Reshaping a minibinder for a Nostoc helix-turn-helix protein

Let us begin with the surface our binder covers: a patch of short helices and loops, with a little strand alongside, that mixes aromatic, aliphatic and polar side chains. It belongs to a helix-turn-helix domain-containing protein from Nostoc.

Here is the target: MVINPAAIDLLALPSVSLQERSQLPARSCIYFAIDSQGVVQYIGRTVNLKNRWSSHHCYGHLKRIGNVRIAYIEVSDHNLLAEIEDALISHFNPPLNTFQLWSKSHQNIPPGVVKIRRYTDIEISGLGGKIKQARKADGRSVEVLAGEADISRSYWHDIEAERIRDALPEDTLRKIERVLGIDLGVKFDD

And here is our starting binder, 87 residues long: SEEEEEEEEEEELERKFKLFLFFLRQLLAEEGPKGGVPASEIEKELRKIFEENKDKEFFLEDFDFYMYEFLEKYFTAEEIKEFARRN

In silico complex, binder last:
């Protein structure tokens, strides 16, 4: 490990104010957004610090915090950026990296929910994923399968991705089952 | 290829969105709807933000920050931090 996060003196790092961000070097860096209380608000990495901050999305949020400075550490070996960033985020736990830190321990995507329309909606966990698996096992293209199910190619993709805004009609579900030759196990309580 | 790279980025963005939606649903369940705003309206707003921004050049790279800005509308920084720590 090249960098020890606990040994970093944040106040000794080169830095500019948020308003002076155009003066940042065009270098491969790890950067810190530090507030006036010395709290690290955000940690990021970039192969070109000047370019990154020319239109950084965080600018508006950081401006509202006020008196934020951008400090940085040059990392010449681009291959080390991600590892060093991860170590620093884990050590400092910056507020604006909360989801990023959380997501590292939650790599698997839990099943989504698809509502199935009949006369009252029911919710079926993971249905889109099951349909996608069955399609890949079938081997025919989405265009062919959707055509046989009498729906658009884009609608089939939306079903698989669980992006349906309204409930999936039961008739459409049964067409998909027929086309793929499968039983998805969807039962209504009668 | 350029087409293959676009597909990989699109798949990664969808993956991140689904994971964030799971995070949001868990957070809403523990903290409940804020100030009379139903959970369904909060989820609808998230989807609107995703659809409006998914084609922007740096959306994937900035995804975590976009999501944090979204959460701040409905939760305090402390609520977000404590939930993420516990779960």
């Amino acid at each position: 490990m090249v960098i020890n996060p606990a040994a970093i003196d944040l106040l000794a790092l080169p830095s500019v104010s948020l308003q002076e961000r155009s003066q940042l070097p065009a270098r491969s860096c790890i950067y810190f957004a530090i507030d006036s209380q010395g709290v690290v608000q955000y940690i990021g990495r970039t192969v070109n610090l000047k370019n990154r901050w020319s239109s950084h999305h965080c600018y508006g949020h950081l401006k509202r915090i006020g008196n934020v400075r951008i400090a940085y550490i040059e990392v010449s070996d681009h291959n080390l950026l991600a590892e060093i960033e991860d170590a620093l985020i884990s050590h400092f736990n910056p507020p604006l990296n909360t989801f990023q830190l959380w997501s590292k321990s939650h790599q698997n995507i839990p099943p989504g929910v698809v509502k199935i329309r009949r006369y009252t909606d029911i919710e079926i966990s993971g249905l889109g994923g099951k349909i996608k698996q069955a399609r890949k096992a079938d081997g025919r293209s989405v265009e062919v399968l959707a055509g046989e199910a009498d729906i658009s190619r884009s609608y089939w993709h939306d079903i698989e991705a669980e992006r349906i805004r309204d409930a999936l009609p039961e008739d459409t579900l049964r067409k998909i089952e027929r086309v793929l030759g499968i039983d998805l196990g969807v039962k209504f309580d009668d | 290829s350029e087409e293959e790279e676009e597909e990989e980025e699109e798949e990664e963005l969808e993956r991140k969105f689904k994971l964030f939606l799971f995070f949001l649903r868990q957070l809403l369940a523990e903290e409940g709807p804020k100030g009379g705003v139903p959970a369904s309206e909060i989820e609808k707003e998230l989807r609107k933000i995703f659809e409006e921004n998914k084609d922007k050049e740096f959306f994937l790279e900035d995804f975590d920050f976009y999501m944090y800005e979204f959460l701040e509308k409905y939760f305090t920084a402390e609520e977000i931090k404590e939930f993420a720590r516990r779960n």

Every structure and every effect on binding that you will meet is a computational prediction, not a measurement. Each design makes substitutions in the baseline, the best binder so far. At the outset that is the starting sequence, which has no reliably modelled position on the target.

1. We begin with L19G in the binder's first helix and Y68R in its third; neither old residue has contacts we can trust. For this variant, predicted affinity relative to the baseline falls. It finds no dependable placement either, so contacts cannot explain the decline, although glycine generally destabilizes helices.

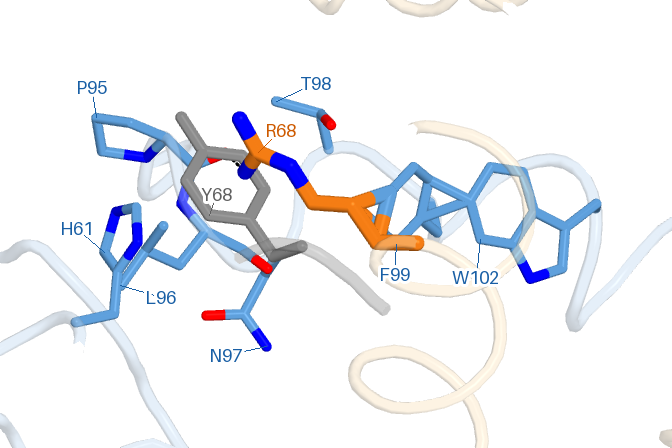
Y68R near target Leu96, Thr98 and Phe99, with the old side chain gray, the new one orange and the target's residues blue. Only one of the repeated predictions is pictured each time, with dashes for its possible hydrogen bonds; the description keeps to bonds found in a majority of the models.

2. Next come F20L and Y68H in the same two helices, again with no established contacts to give up. This variant is predicted to lose affinity for the target. Its position remains uncertain, leaving us no structural explanation, and we keep the starting sequence.

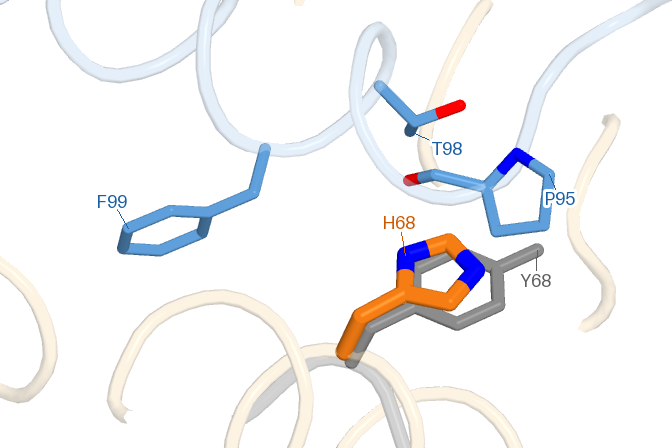
Y68H with target Pro95, Thr98 and Phe99.

3. Now we pair Y68M with K81R in the fourth helix, both at positions with no known partners yet. The affinity prediction is a large improvement over the baseline. A defined complex appears: binder Met68 rests against target Leu96, Thr98 and Phe99, while binder Arg81 lies against target Asn93 and hydrogen-bonds to its backbone. Flexible, nonpolar methionine plausibly molds to this patch, and arginine offers long-reaching hydrogen-bond donors. We cannot divide the credit, and both enter the baseline.

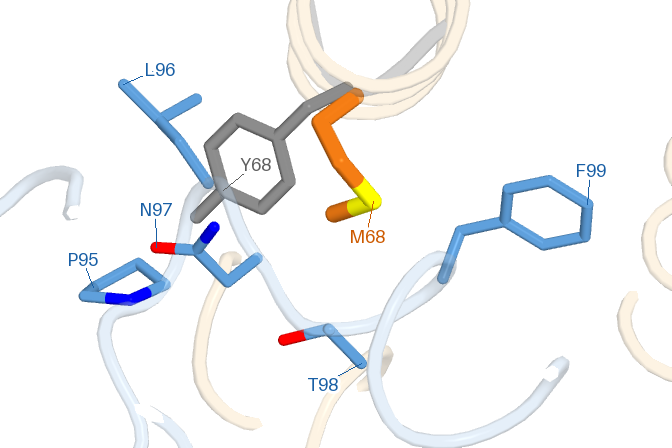
Y68M with target Leu96, Thr98 and Phe99.

4. Take Q26L, where the glutamine grazes target Arg117, with M68Y, where the methionine meets target Leu96, Thr98 and Phe99. The mutant is expected to bind far less avidly than the baseline. The defined placement vanishes even though binder Arg81 remains. Tyrosine probably suits this patch poorly, as the starting sequence also suggests, but Q26L may contribute.

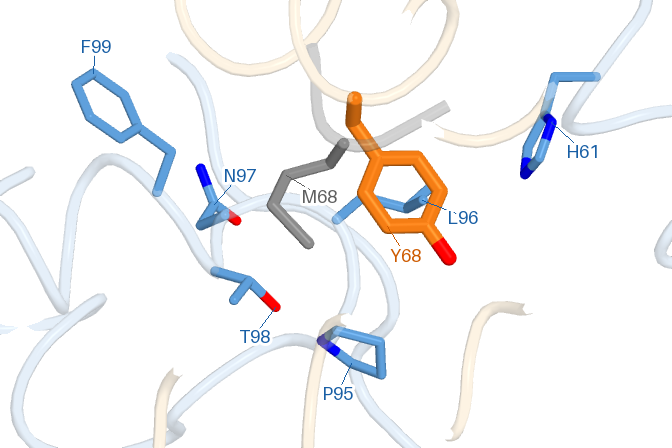
M68Y with target Leu96, Thr98 and Phe99.

5. Consider D64Y and A77M. The aspartate in the binder's third helix touches target Gln100, and the alanine in its fourth touches target Pro95. The predicted effect is that binding gets stronger. Binder Tyr64 reaches target Phe99 as well as Gln100, and binder Met77 spans target Pro95 and Leu96. The binder shifts, bringing its Arg81 against target Pro95 and Thr98 while shedding a few other contacts. The larger side chains probably bury more nonpolar surface, and we carry both forward.

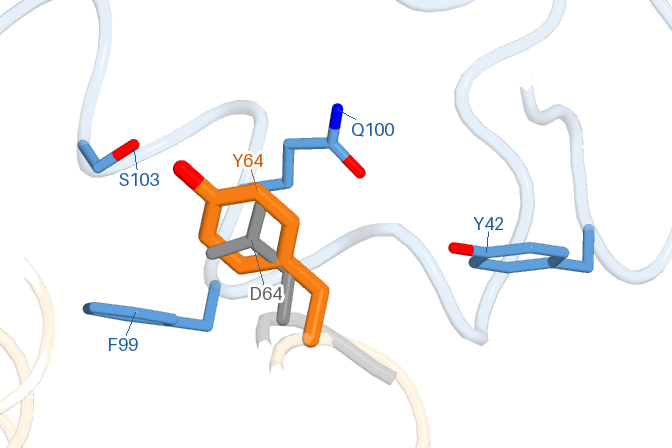
D64Y with target Phe99, Gln100 and Ser103.

6. Here we try F23M and M68F. Binder Phe23 lies against target Phe99 and Trp102, and binder Met68 against target Leu96, Thr98 and Phe99. For this variant, computed affinity falls steeply. Both replacements keep those partners, yet the binder moves, separating its Leu19 from target Phe99 and its Phe65 from target Leu62, despite new contacts elsewhere. Shape seems to matter beyond oiliness: position 23 may need a ring, and position 68 a flexible chain.

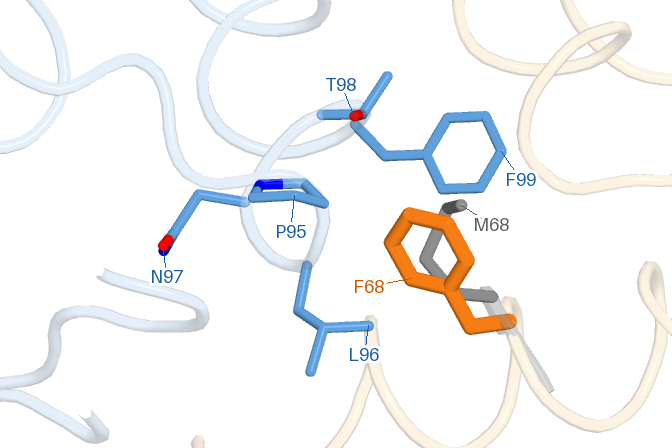
M68F with target Leu96, Thr98 and Phe99.

7. F23M returns, now with F20V. Both binder phenylalanines touch target Phe99, and Phe23 also meets target Trp102. The variant is predicted to lose much of its affinity. The smaller residues retain these partners, but the binder slides, and its Leu19 and Phe65 lose the same contacts as before. That repetition casts suspicion on F23M without isolating it; flat rings probably fit the target's aromatic pair better.

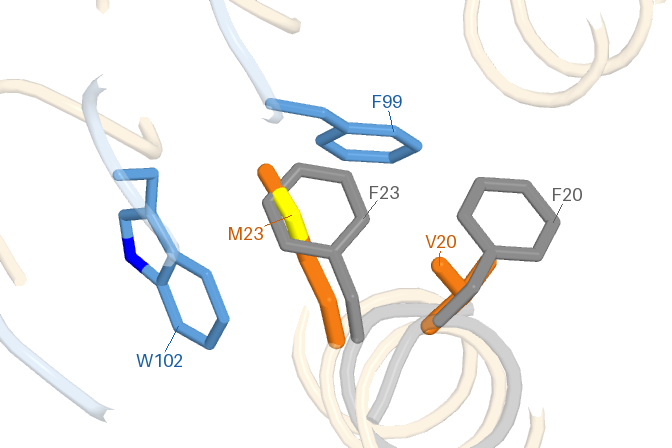
F23M and F20V with target Phe99 and Trp102.

8. We turn to L19H and E69R. The binder's leucine contacts target Phe99, Trp102 and Ser103, while its glutamate only brushes target His61. The affinity forecast is a sharp decline from the baseline. No trustworthy complex emerges. Polar histidine may be uncomfortable against those aromatics, and reversing the charge at position 69 could add to the trouble.

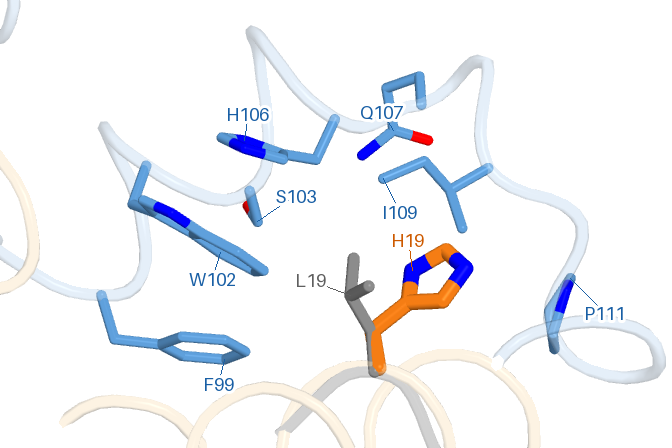
L19H with target Phe99, Trp102, Ser103, His106 and Ile109.

9. Now look at F20Y and I80N. Binder Phe20 sits against target Phe99, and binder Ile80 makes glancing contact with target Thr98. In the model, this mutant should bind much less avidly than the baseline. Its placement becomes unreliable. Both substitutions add polar groups to a nonpolar face, which could cost favorable burial or disturb the binder's own fold.

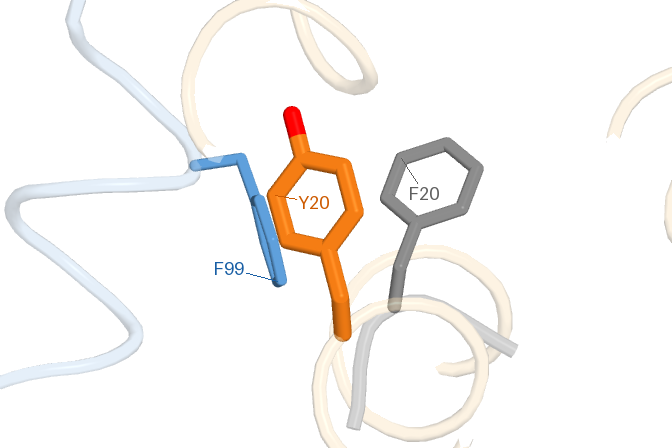
F20Y with target Phe99.

10. Our next pair is Q26M and Y64K. The binder's glutamine has no consistent partner, whereas its tyrosine covers target Phe99 and Gln100. The modelled effect is that binding gets much weaker. Binder Met26 finds no steady contact, and Lys64 hydrogen-bonds to the backbone of target Phe99. The binder shifts, loosening the packing of its Leu19 and Phe65. A hydrogen bond seems a poor exchange for the ring's broad surface.

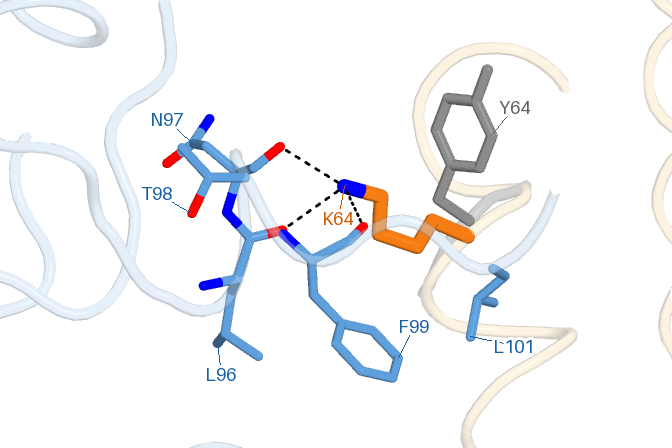
Y64K with target Thr98, Phe99 and Leu101.

11. Then we have F20W and R81K. Binder Phe20 touches target Phe99; binder Arg81 bonds to the backbone of target Asn93 and leans on Pro95 and Thr98. For this variant, predicted affinity falls. Binder Trp20 still meets target Phe99, but Lys81 retains only target Thr98, and the complex rearranges. Positive charge alone apparently cannot replace arginine's reach, although the bulkier tryptophan may share the blame.

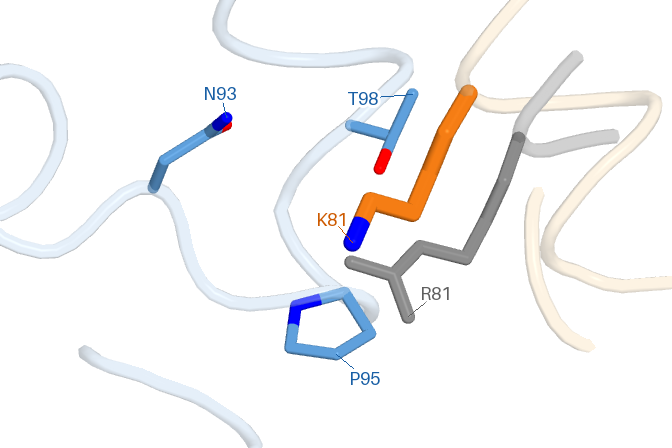
R81K with target Asn93, Pro95 and Thr98.

12. Y66A and E72L both lie in the binder's third helix. The tyrosine lightly touches target His57 and Cys58, and the glutamate contacts and hydrogen-bonds to target His61. The variant is expected to lose a great deal of affinity. We get no dependable docking. Removing the ring or the hydrogen bond could be responsible, and this pair alone cannot say which.

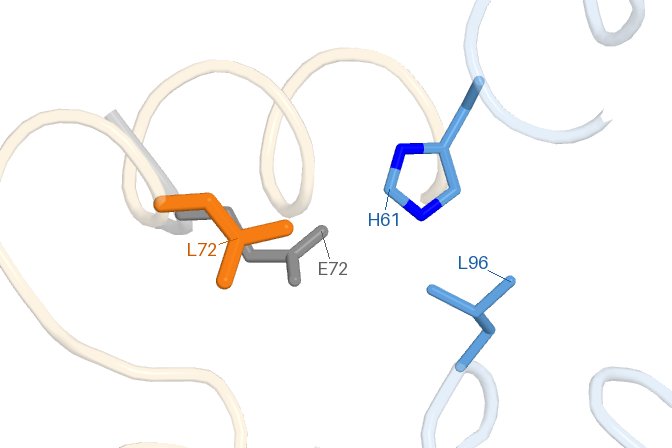
E72L with target His61 and Leu96.

13. In the binder's fourth helix, we make M77P and A84P. The methionine lies across target Pro95 and Leu96, and the alanine against target Trp102. The computed verdict on affinity is a steep decline. The binder has no settled position. Proline lacks the amide hydrogen that a helix needs, so two of them probably distort this helix.

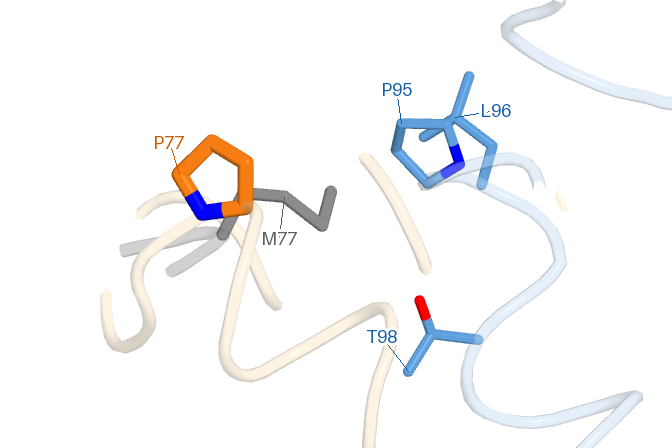
M77P with target Pro95, Leu96 and Thr98.

14. E72L comes back with N87H. Binder Glu72 hydrogen-bonds to target His61, and the terminal Asn87 bonds through its backbone to target His106. This mutant is predicted to bind more avidly than the baseline. Binder Leu72 keeps nonpolar contact with target His61, and binder His87 preserves the backbone bond. Binder Ile80 settles against target Thr98, while binder Leu19 leaves target Phe99. The glutamate's bond thus looks dispensable, making Y66A the likelier culprit in design 12. Neither substitution earns sole credit, and both join the baseline.

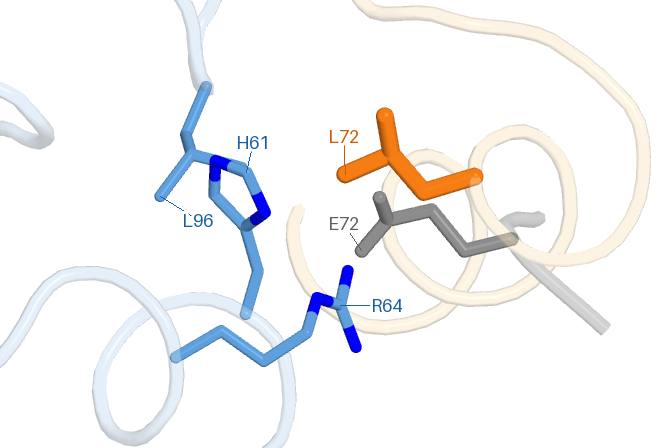
E72L with target His61, Arg64 and Leu96.

15. From there we try L72R and I80E, replacing the binder's leucine against target His61 and its isoleucine against target Thr98. The predicted effect is that binding gets far weaker. The complex can no longer be modelled reliably. Arginine may be repelled by nearby target Arg64, and partly burying a glutamate would be costly.

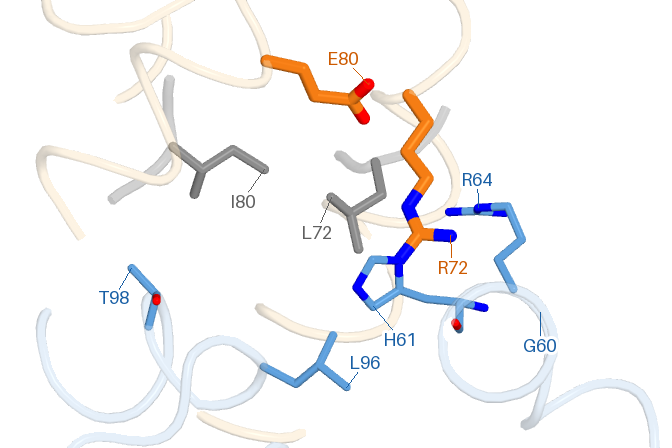
L72R and I80E with target His61, Arg64, Leu96 and Thr98.

16. Next are F22L and A84K. Both old residues touch target Trp102, and the phenylalanine also reaches target Ile109. For this variant, modelled affinity falls sharply. Binder Leu22 merely skims target Ile109, while binder Lys84 extends across target Thr98, Leu101 and Trp102, and the binder shifts. Touching more residues need not help: lysine may crowd the tryptophan just as leucine withdraws from it.

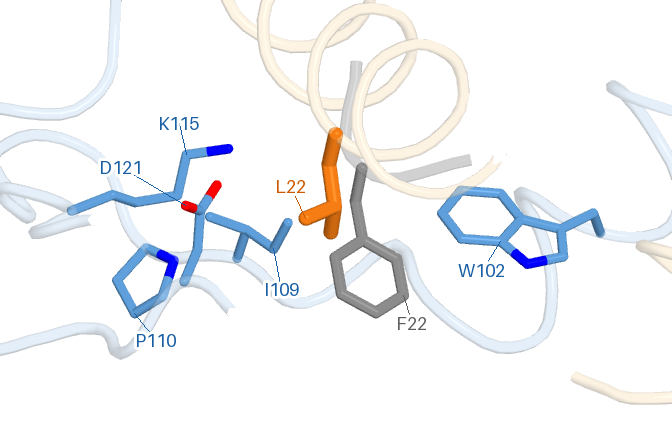
F22L with target Trp102, Ile109 and Pro110.

17. Consider L72Y with R81E. Binder Leu72 touches target His61, and binder Arg81 engages target Asn93, Pro95 and Thr98. The variant is predicted to lose affinity heavily. Binder Tyr72 adds contact with target Leu96 and a bond to the backbone of Pro95, but binder Met77 loses Leu96. Binder Glu81 hardly reaches the target and cannot donate arginine's hydrogen bond. That loss probably outweighs the gains, though the tyrosine may also crowd the methionine.

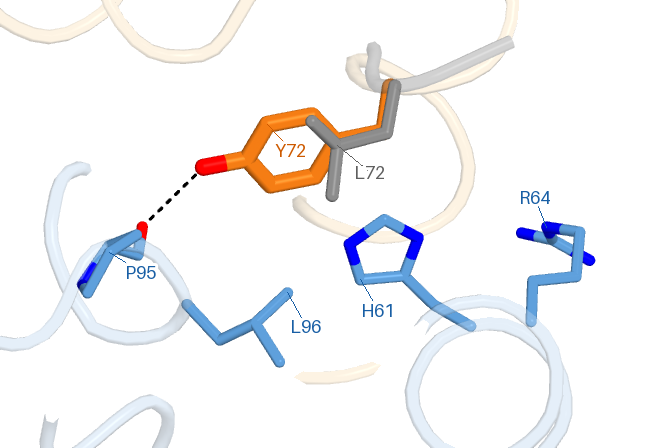
L72Y with target His61, Pro95 and Leu96.

18. Here we make E7P and H87M. Binder Glu7 has no lasting target contact, and binder His87 bonds through its backbone to target His106. The affinity prediction shows no real departure from the baseline, which we keep. Binder Pro7 stays clear of the interface, and Met87 retains the bond while adding contact with target Trp102. Asparagine, histidine and methionine all make that bond, presumably because it needs no particular side chain.

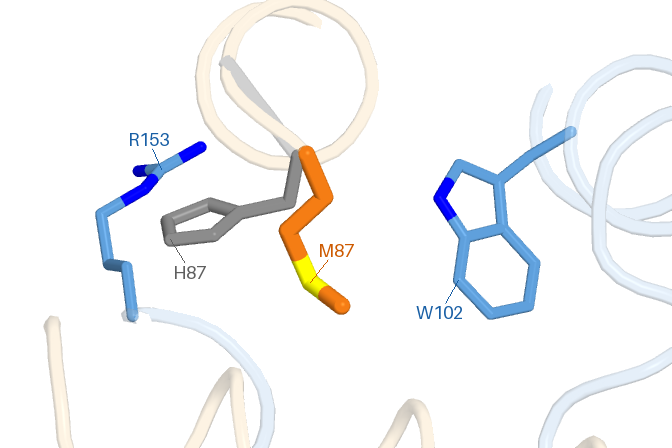
H87M with target Trp102 and Arg153.

Our best binder is therefore design 14, carrying D64Y, Y68M, E72L, A77M, K81R and N87H. Its interface is confidently modelled, and its predicted binding is far stronger than at the start.

Its sequence is: SEEEEEEEEEEELERKFKLFLFFLRQLLAEEGPKGGVPASEIEKELRKIFEENKDKEFFLEDFYFYMMEFLLKYFTMEEIREFARRH

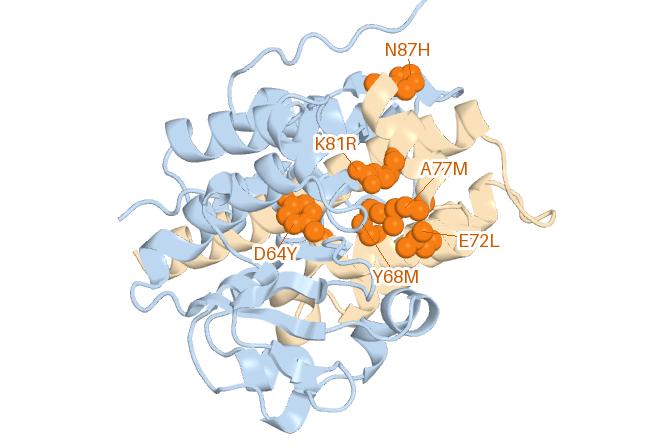
The final complex, with the target pale blue, the binder pale orange and the side chains that differ from the start as orange spheres.

So what does this target want? Remembering that substitutions always came in pairs, the predictions favor nonpolar cover for its stretch from Pro95 to Trp102. Around target Phe99 and Trp102, that means phenylalanines at binder positions 20, 22 and 23, leucine at 19, tyrosine at 64 and a small alanine at 84. Across target Pro95, Leu96 and Thr98, it means flexible methionines at 68 and 77, isoleucine at 80, and arginine at 81 to reach the backbone of target Asn93.

On the flank, the predictions favor leucine at binder position 72 against target His61 and tyrosine at 66 against target His57 and Cys58. The model also has binder Phe65 against target Tyr42, Cys58 and Leu62, with salt bridges from binder Glu14 to target Arg163 and binder Asp62 to target Arg52, though these positions go untested. Binder positions 7 and 87 look tolerant.

The predictions argue against rings at binder position 68, resizing the first helix's phenylalanines, polar or charged groups at the nonpolar contacts, giving up Arg81, and prolines in the fourth helix.